The target is a sensor histidine kinase from Sinorhizobium.

Target sequence: LHAMARAYNVLTNWNWTAAPIEDLVRQELEAFGPDRFELTGPNRRLQPQQGLSLGMSIQELATNASKYGSLSKPKGHVAVEWDDSDQQLTLTWRETGGPPVKEPDKAGFGLMLIRSEVVSRLGGNVDTIFAPAGLQVQISFPLDGS

Starting minibinder: MSEREEMLEYFEERVYVRAPKENREEAMKVVRKAIRELFSEEGENPSPNTLEVLRKVYHVVYAFIRRAIFANQ

Predicted starting complex, target first:
């Protein structure tokens, strides 16, 4: 655990800027090309913990989309929309154009992580809909959760 | 496959998909060390702390990958 503690201290001392939400999400999606995603929402900067937890969640969603979802198919697409009304962030991840979606029998490590970060660390909520047209995930958490 | 092996494979996937090529080997050293230290202390079977181990390893790995990406920009 000493190596992990040392690495964690480096990361917390790193100028870990919780960039505006758009930049955070774009960083996780840009490798797939500009045709593959659409981002819509206010230009809000998150607190560092919020940015880290949301960024990890988006990374998991993007990786899942790449392997099993809309981004695994040439014409697949991801729409990410967010709103910051009423001191609450609400972000919706919506996949289309991918293979048929089915609800898994057991949550994998990725979904466990997303729920742990959003619910336990940010005091928020995660809603997952396995719609025929594609996966939809809504993440919400309080922006001033003191 | 044990939960430890599943977690290792999970992180290998993330590292190879997300980390710059030049940083993959170092990232995997961090992953293997963290999993070995946190998970093998509790044996092969899942424990109540499996989610805690997953979260801790992911925080370290994710931040490592993001730092590597910024360094390459």
């Amino acid at each position: 655990l000493h190596a992990m503690a040392r690495a964690y201290n480096v990361l917390t001392n790193w100028n870990w800027t919780a960039a505006p939400i758009e930049d955070l999400v774009r960083q996780e999606l840009e490798a797939f090309g500009p045709d593959r995603f659409e981002l819509t929402g206010p230009n809000r900067r998150l607190q560092p913990q919020q940015g880290l937890s949301l960024g990890m969640s988006i990374q998991e969603l993007a990786t899942n989309a790449s392997k099993y979802g809309s981004l695994s198919k040439p014409k697949g697409h991801v729409a990410v929309e967010w709103d910051d009304s009423d001191q609450q962030l609400t972000l919706t991840w919506r996949e289309t154009g991918g293979p048929p979606v089915k609800e898994p029998d057991k949550a994998g490590f990725g979904l466990m992580l997303i729920r742990s970060e959003v619910v336990s660390r940010l005091g928020g909520n995660v809603d997952t809909i396995f719609a025929p047209a594609g996966l939809q995930v809504q993440i919400s958490f309080p922006l001033d959760g003191s | 496959m044990s939960e430890r092996e599943e977690m290792l494979e999970y992180f290998e996937e993330r590292v190879y998909v997300r980390a710059p090529k030049e940083n993959r080997e170092e990232a995997m050293k961090v992953v293997r060390k963290a999993i070995r230290e946190l998970f093998s202390e509790e044996g092969e079977n899942p424990s109540p702390n499996t989610l805690e181990v997953l979260r801790k390893v992911y925080h370290v790995v994710y931040a490592f990958i993001r730092r590597a990406i910024f360094a390459n920009q």

Every structure and outcome here is a computer prediction, untested in the lab.

Could you tell me whether H59W improves this binder's affinity for the target?

Result: No, predicted affinity is steady. On binder helix 3, H59 touches target M56 and hydrogen-bonds to E117. Tryptophan trades that bond for packing against target L11 and L52, while binder Y58 and Y62 lose some contacts. The changes seem to cancel, so the starting design remains the baseline.

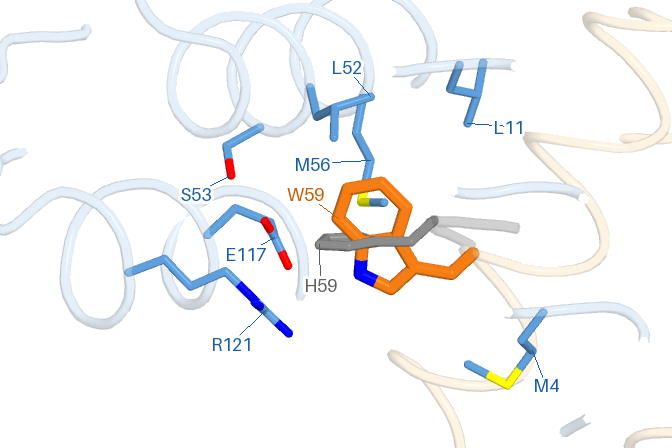
H59W near target L11, L52, M56 and E117, with the old side chain gray, the new one orange and target residues blue. Throughout, dashed lines are the polar contacts of just the one model drawn; the discussion ignores those that don't recur across predictions.

How does R67E affect recognition of the target?

Result: Predicted recognition looks essentially the same. This helix 3 residue swaps target W14 for V10, and new packing appears nearby against target A3, M4 and A7. With no net benefit, the substitution is dropped.

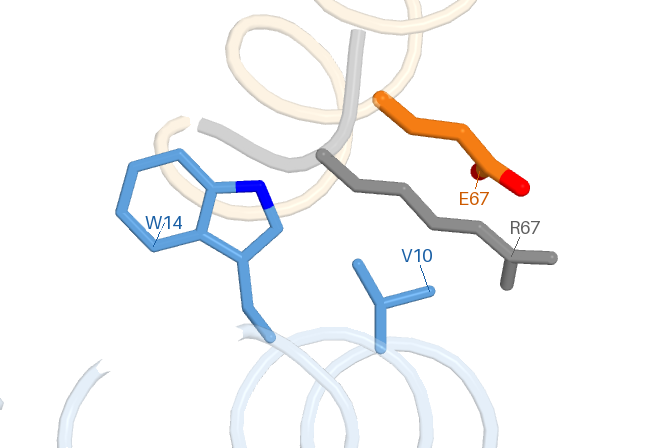
R67E with target V10 and W14.

Would the R18E mutant be a stronger or a weaker candidate?

Result: Weaker, the model suggests. On binder helix 1, R18 forms a salt bridge with target E28, hydrogen-bonds to its backbone and touches Q59. The mutant cannot be placed reliably, but a glutamate facing E28 would plausibly be repelled.

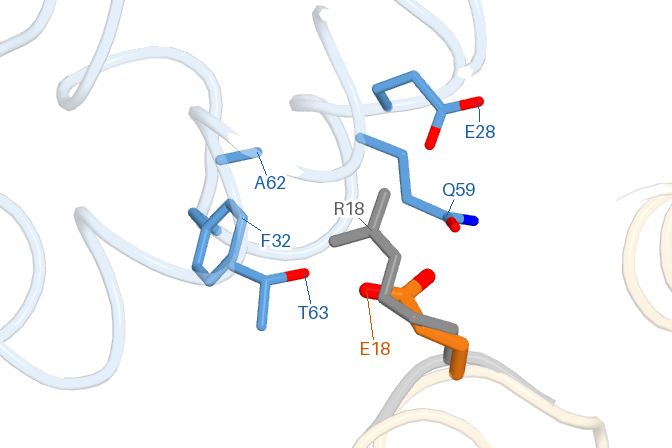
R18E laid onto the baseline's pose, near target E28, Q59 and T63.

Is R18L an upgrade or a downgrade for binding?

Result: A predicted downgrade, with no dependable pose. Leucine is uncharged, so repulsion cannot explain both losses at this position. The site may need a side chain that makes suitable polar contacts.

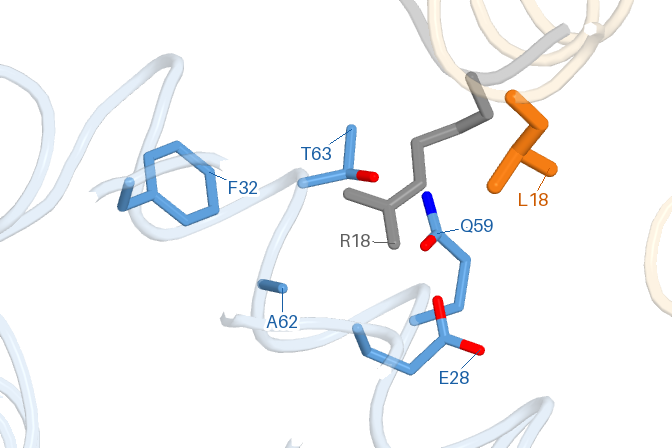
R18L near target E28, Q59 and T63.

True or false: the Y10N mutant binds less tightly than the baseline.

Result: True, it is predicted to bind less tightly. Binder Y10, on helix 1, lies against target F109 and G110 and hydrogen-bonds to E60. The mutant's placement is uncertain, but small, polar asparagine probably cannot replace the ring's packing.

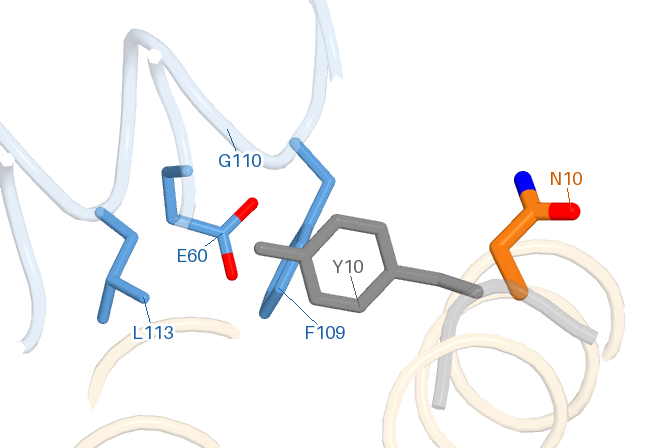
Y10N with target E60, F109 and G110.

Do Y10I, E37M and Y58H together improve affinity?

Result: No, computed affinity drops, and no convincing pose emerges. Besides losing Y10, the binder gives up Y58 on helix 3, which packs against target M56 and L113 and hydrogen-bonds to Q59 and E60. Binder E37, on helix 2, only grazes target L1. The tyrosines are the likelier losses, though the effects cannot be separated.

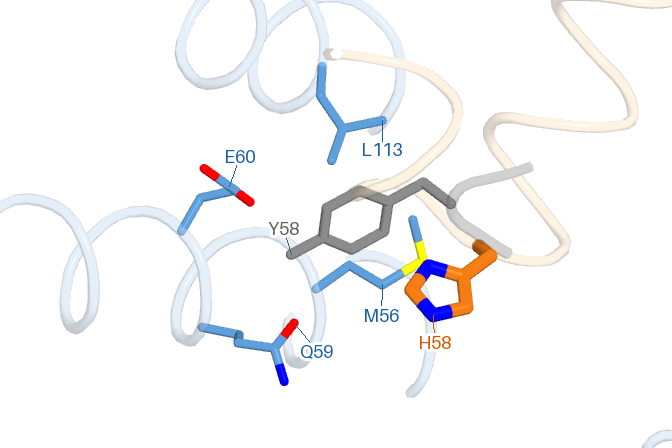
Y58H laid onto the baseline's pose, among target M56, Q59, E60 and L113.

What does Y10L do to recognition?

Result: Predicted recognition suffers, again without a trustworthy pose, and the starting design stays. Leucine is hydrophobic but lacks a flat ring, which suggests that shape matters against target F109 and G110.

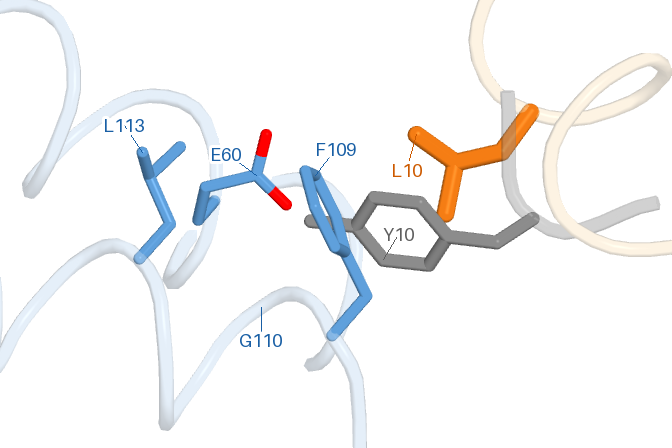
Y10L beside target E60, F109 and G110.

Would combining Y10F, A63L and I69R make a stronger or a weaker candidate?

Result: Stronger, by prediction, and this mutant becomes the baseline. Binder F10 loses the hydrogen bond to target E60 but keeps a ring against F109 and G110. On helix 3, L63 touches target L11 and T12, where alanine touches L11 and W16. Binder R69 turns a position with no steady contact into a salt bridge with target E28. This mutant alone cannot show which substitution deserves the credit.

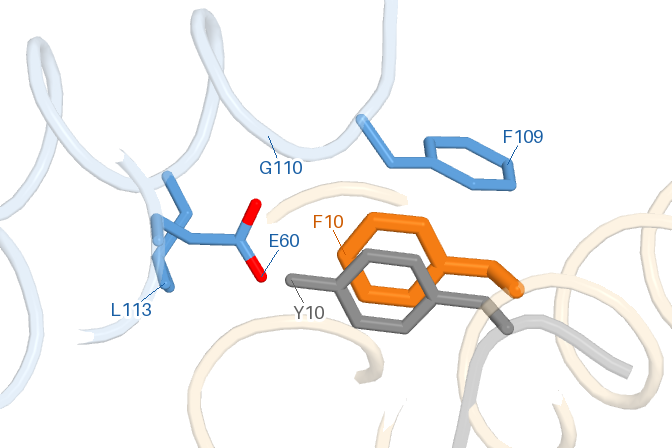
Y10F with target E60, F109, G110 and L113.

For binding, is R18N an upgrade or a downgrade?

Result: A large predicted upgrade, and the new baseline. Asparagine gives up target E28, stays against Q59 and hydrogen-bonds to T63, which binder V17 now touches too. With binder R69 already pairing with E28, a short, neutral, polar side chain may fit better here than another arginine.

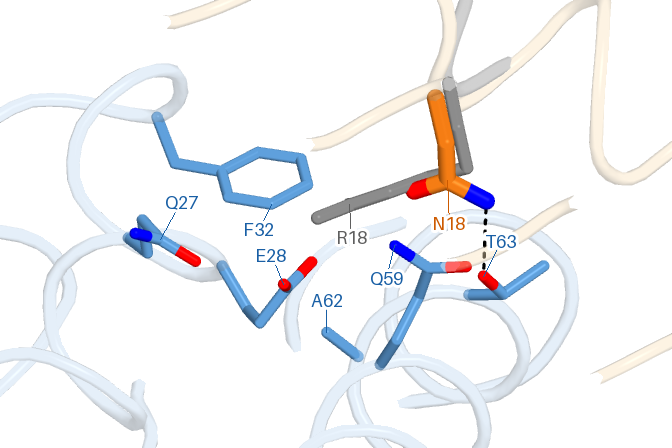
R18N among target E28, Q59 and T63.

True or false: R69T loosens binding relative to the baseline.

Result: True, modelled binding is far weaker, so R69 stays. Threonine loses the salt bridge to target E28 and finds no lasting contact in its place. As the only substitution here, it points to that charge pair as an important anchor.

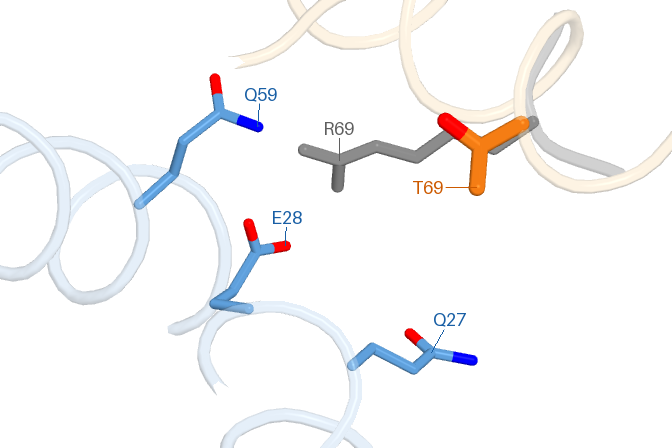
R69T near target Q27, E28 and Q59.

Could you tell me whether E6N, N18Q and L63I together improve affinity?

Result: No, predicted affinity drops sharply. On binder helix 1, position 6 still touches target F109, and Q18 hydrogen-bonds to target Q59 and T63. Binder I63 keeps target L11 but trades L52 for T12. Elsewhere, binder L54 and Y58 lose packing against target L113 and E60, while binder Y62 and R69 gain contacts. These mixed changes do not readily explain so large a fall, and none of the substitutions is kept.

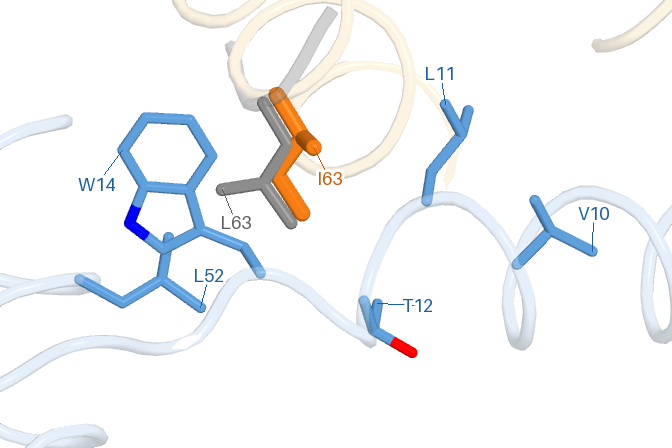
L63I with target L11, T12 and L52.

What is the effect of F10W on recognition?

Result: Recognition suffers in the model, so F10 stays. Tryptophan keeps target E60 and F109 but loses G110, and binder Y58 stops packing against E60. Although binder R14 and H59 gain contacts, the larger ring system may be too bulky for this spot.

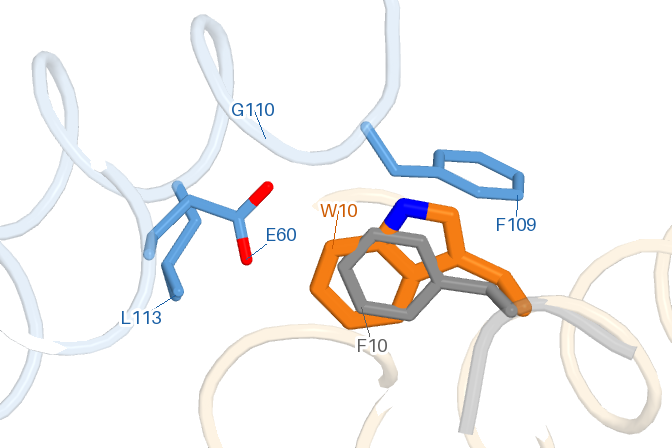
F10W beside target E60, F109 and G110.

Would E37Q make a stronger or a weaker candidate?

Result: Neither; it is predicted to be equivalent and is not kept. Both side chains hydrogen-bond from helix 2 to the backbone of target L1, so the charge seems to matter little.

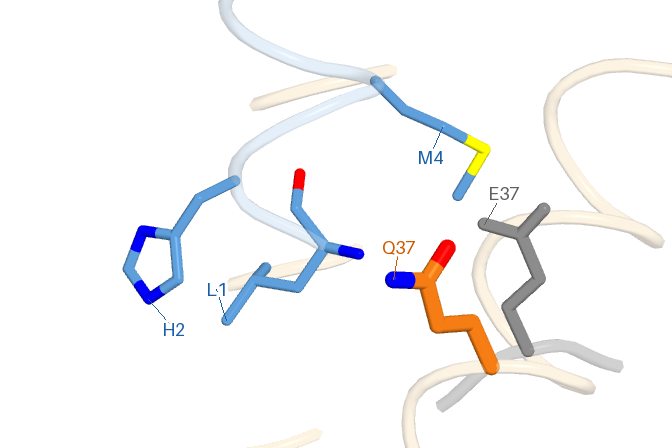
E37Q near target L1, H2 and M4.

Is the mutant with K56H, Y62L and R66F an upgrade or a downgrade?

Result: A steep predicted downgrade, with no reliable pose. All three sit on binder helix 3. In the baseline, K56 only brushes target M4, Y62 nestles against target L52, G55, M56 and Q59, and R66 hydrogen-bonds to target Q27. Losing the ring's broad packing or that bond could be costly, but no single substitution can be blamed.

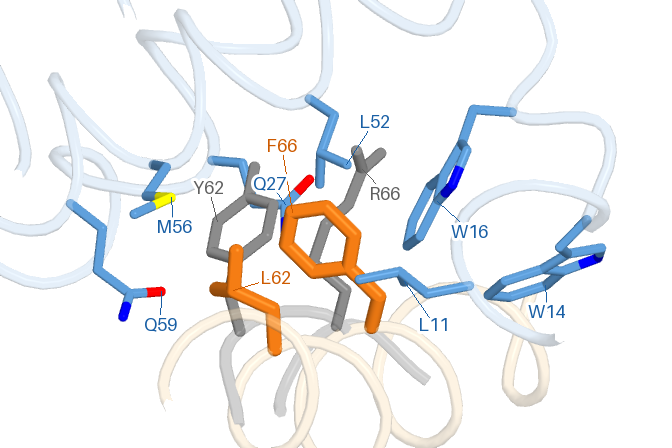
Y62L and R66F with target Q27, L52, M56 and Q59.

True or false: the H59E mutant binds less tightly than the baseline.

Result: False; it is predicted to bind more tightly and becomes the baseline. Glutamate keeps the packing against target L52 and M56 and loses the hydrogen bond to E117, so the contacts do not explain the gain. Its negative charge might suit nearby target R121, though no salt bridge appears.

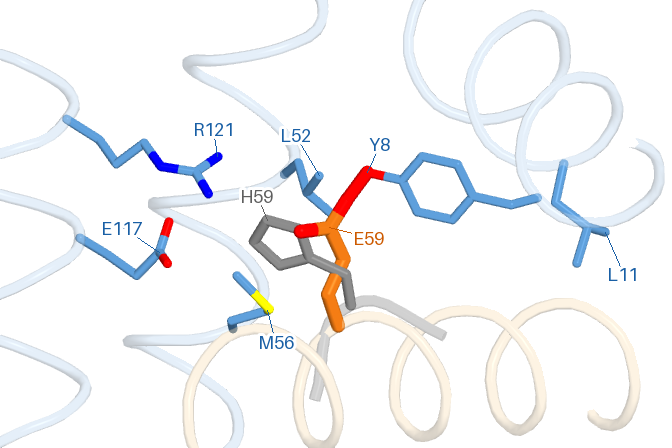
H59E among target L52, M56, E117 and R121.

Does I65L improve affinity?

Result: No, expected affinity drops, and I65 stays. Either side chain on helix 3 only skims target Q59, so the contacts offer no explanation.

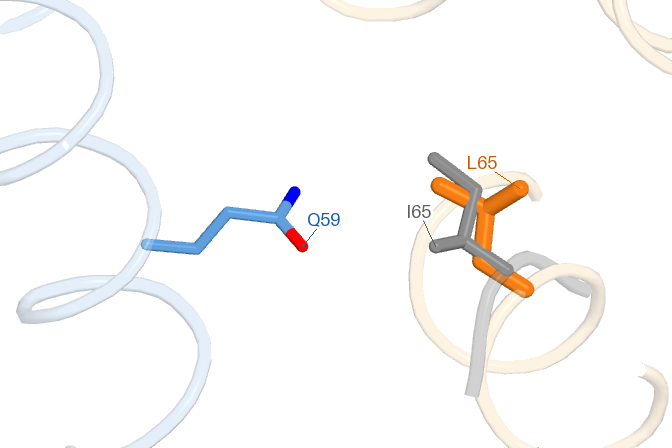
I65L beside target Q59.

The best design carries Y10F, R18N, H59E, A63L and I69R. It has a confidently modelled interface and is predicted to bind far better than the start.

Final sequence: MSEREEMLEFFEERVYVNAPKENREEAMKVVRKAIRELFSEEGENPSPNTLEVLRKVYEVVYLFIRRARFANQ

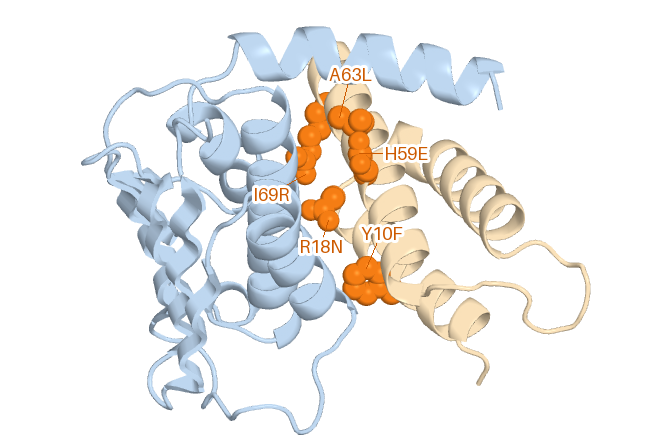
The final complex, with the target pale blue, the binder pale orange and side chains that differ from the start as orange spheres.

So what does this target want? On binder helix 1, the predictions favor a single aromatic ring at position 10 against target F109 and G110, and a short polar side chain, asparagine, at 18 to reach target T63. That asparagine was tried only with R69 present, the arginine that pairs with target E28.

On helix 3, they favor keeping that arginine and placing glutamate at 59, against target L52 and M56. The modelled interface also rests on binder Y58 and Y62 around target M56, L63 against target L11, W16 and L52, and R66 at target Q27, although none of these was changed alone. Salt bridges from binder R14 and R55 to target E60 and E117 are present but were never probed.

The predictions argue against asparagine, leucine or tryptophan at binder position 10, glutamate or leucine at 18, leucine at 65 and threonine at 69, and against the combinations that remove Y58 or Y62. The single substitutions tried at 37 and 67 make little difference.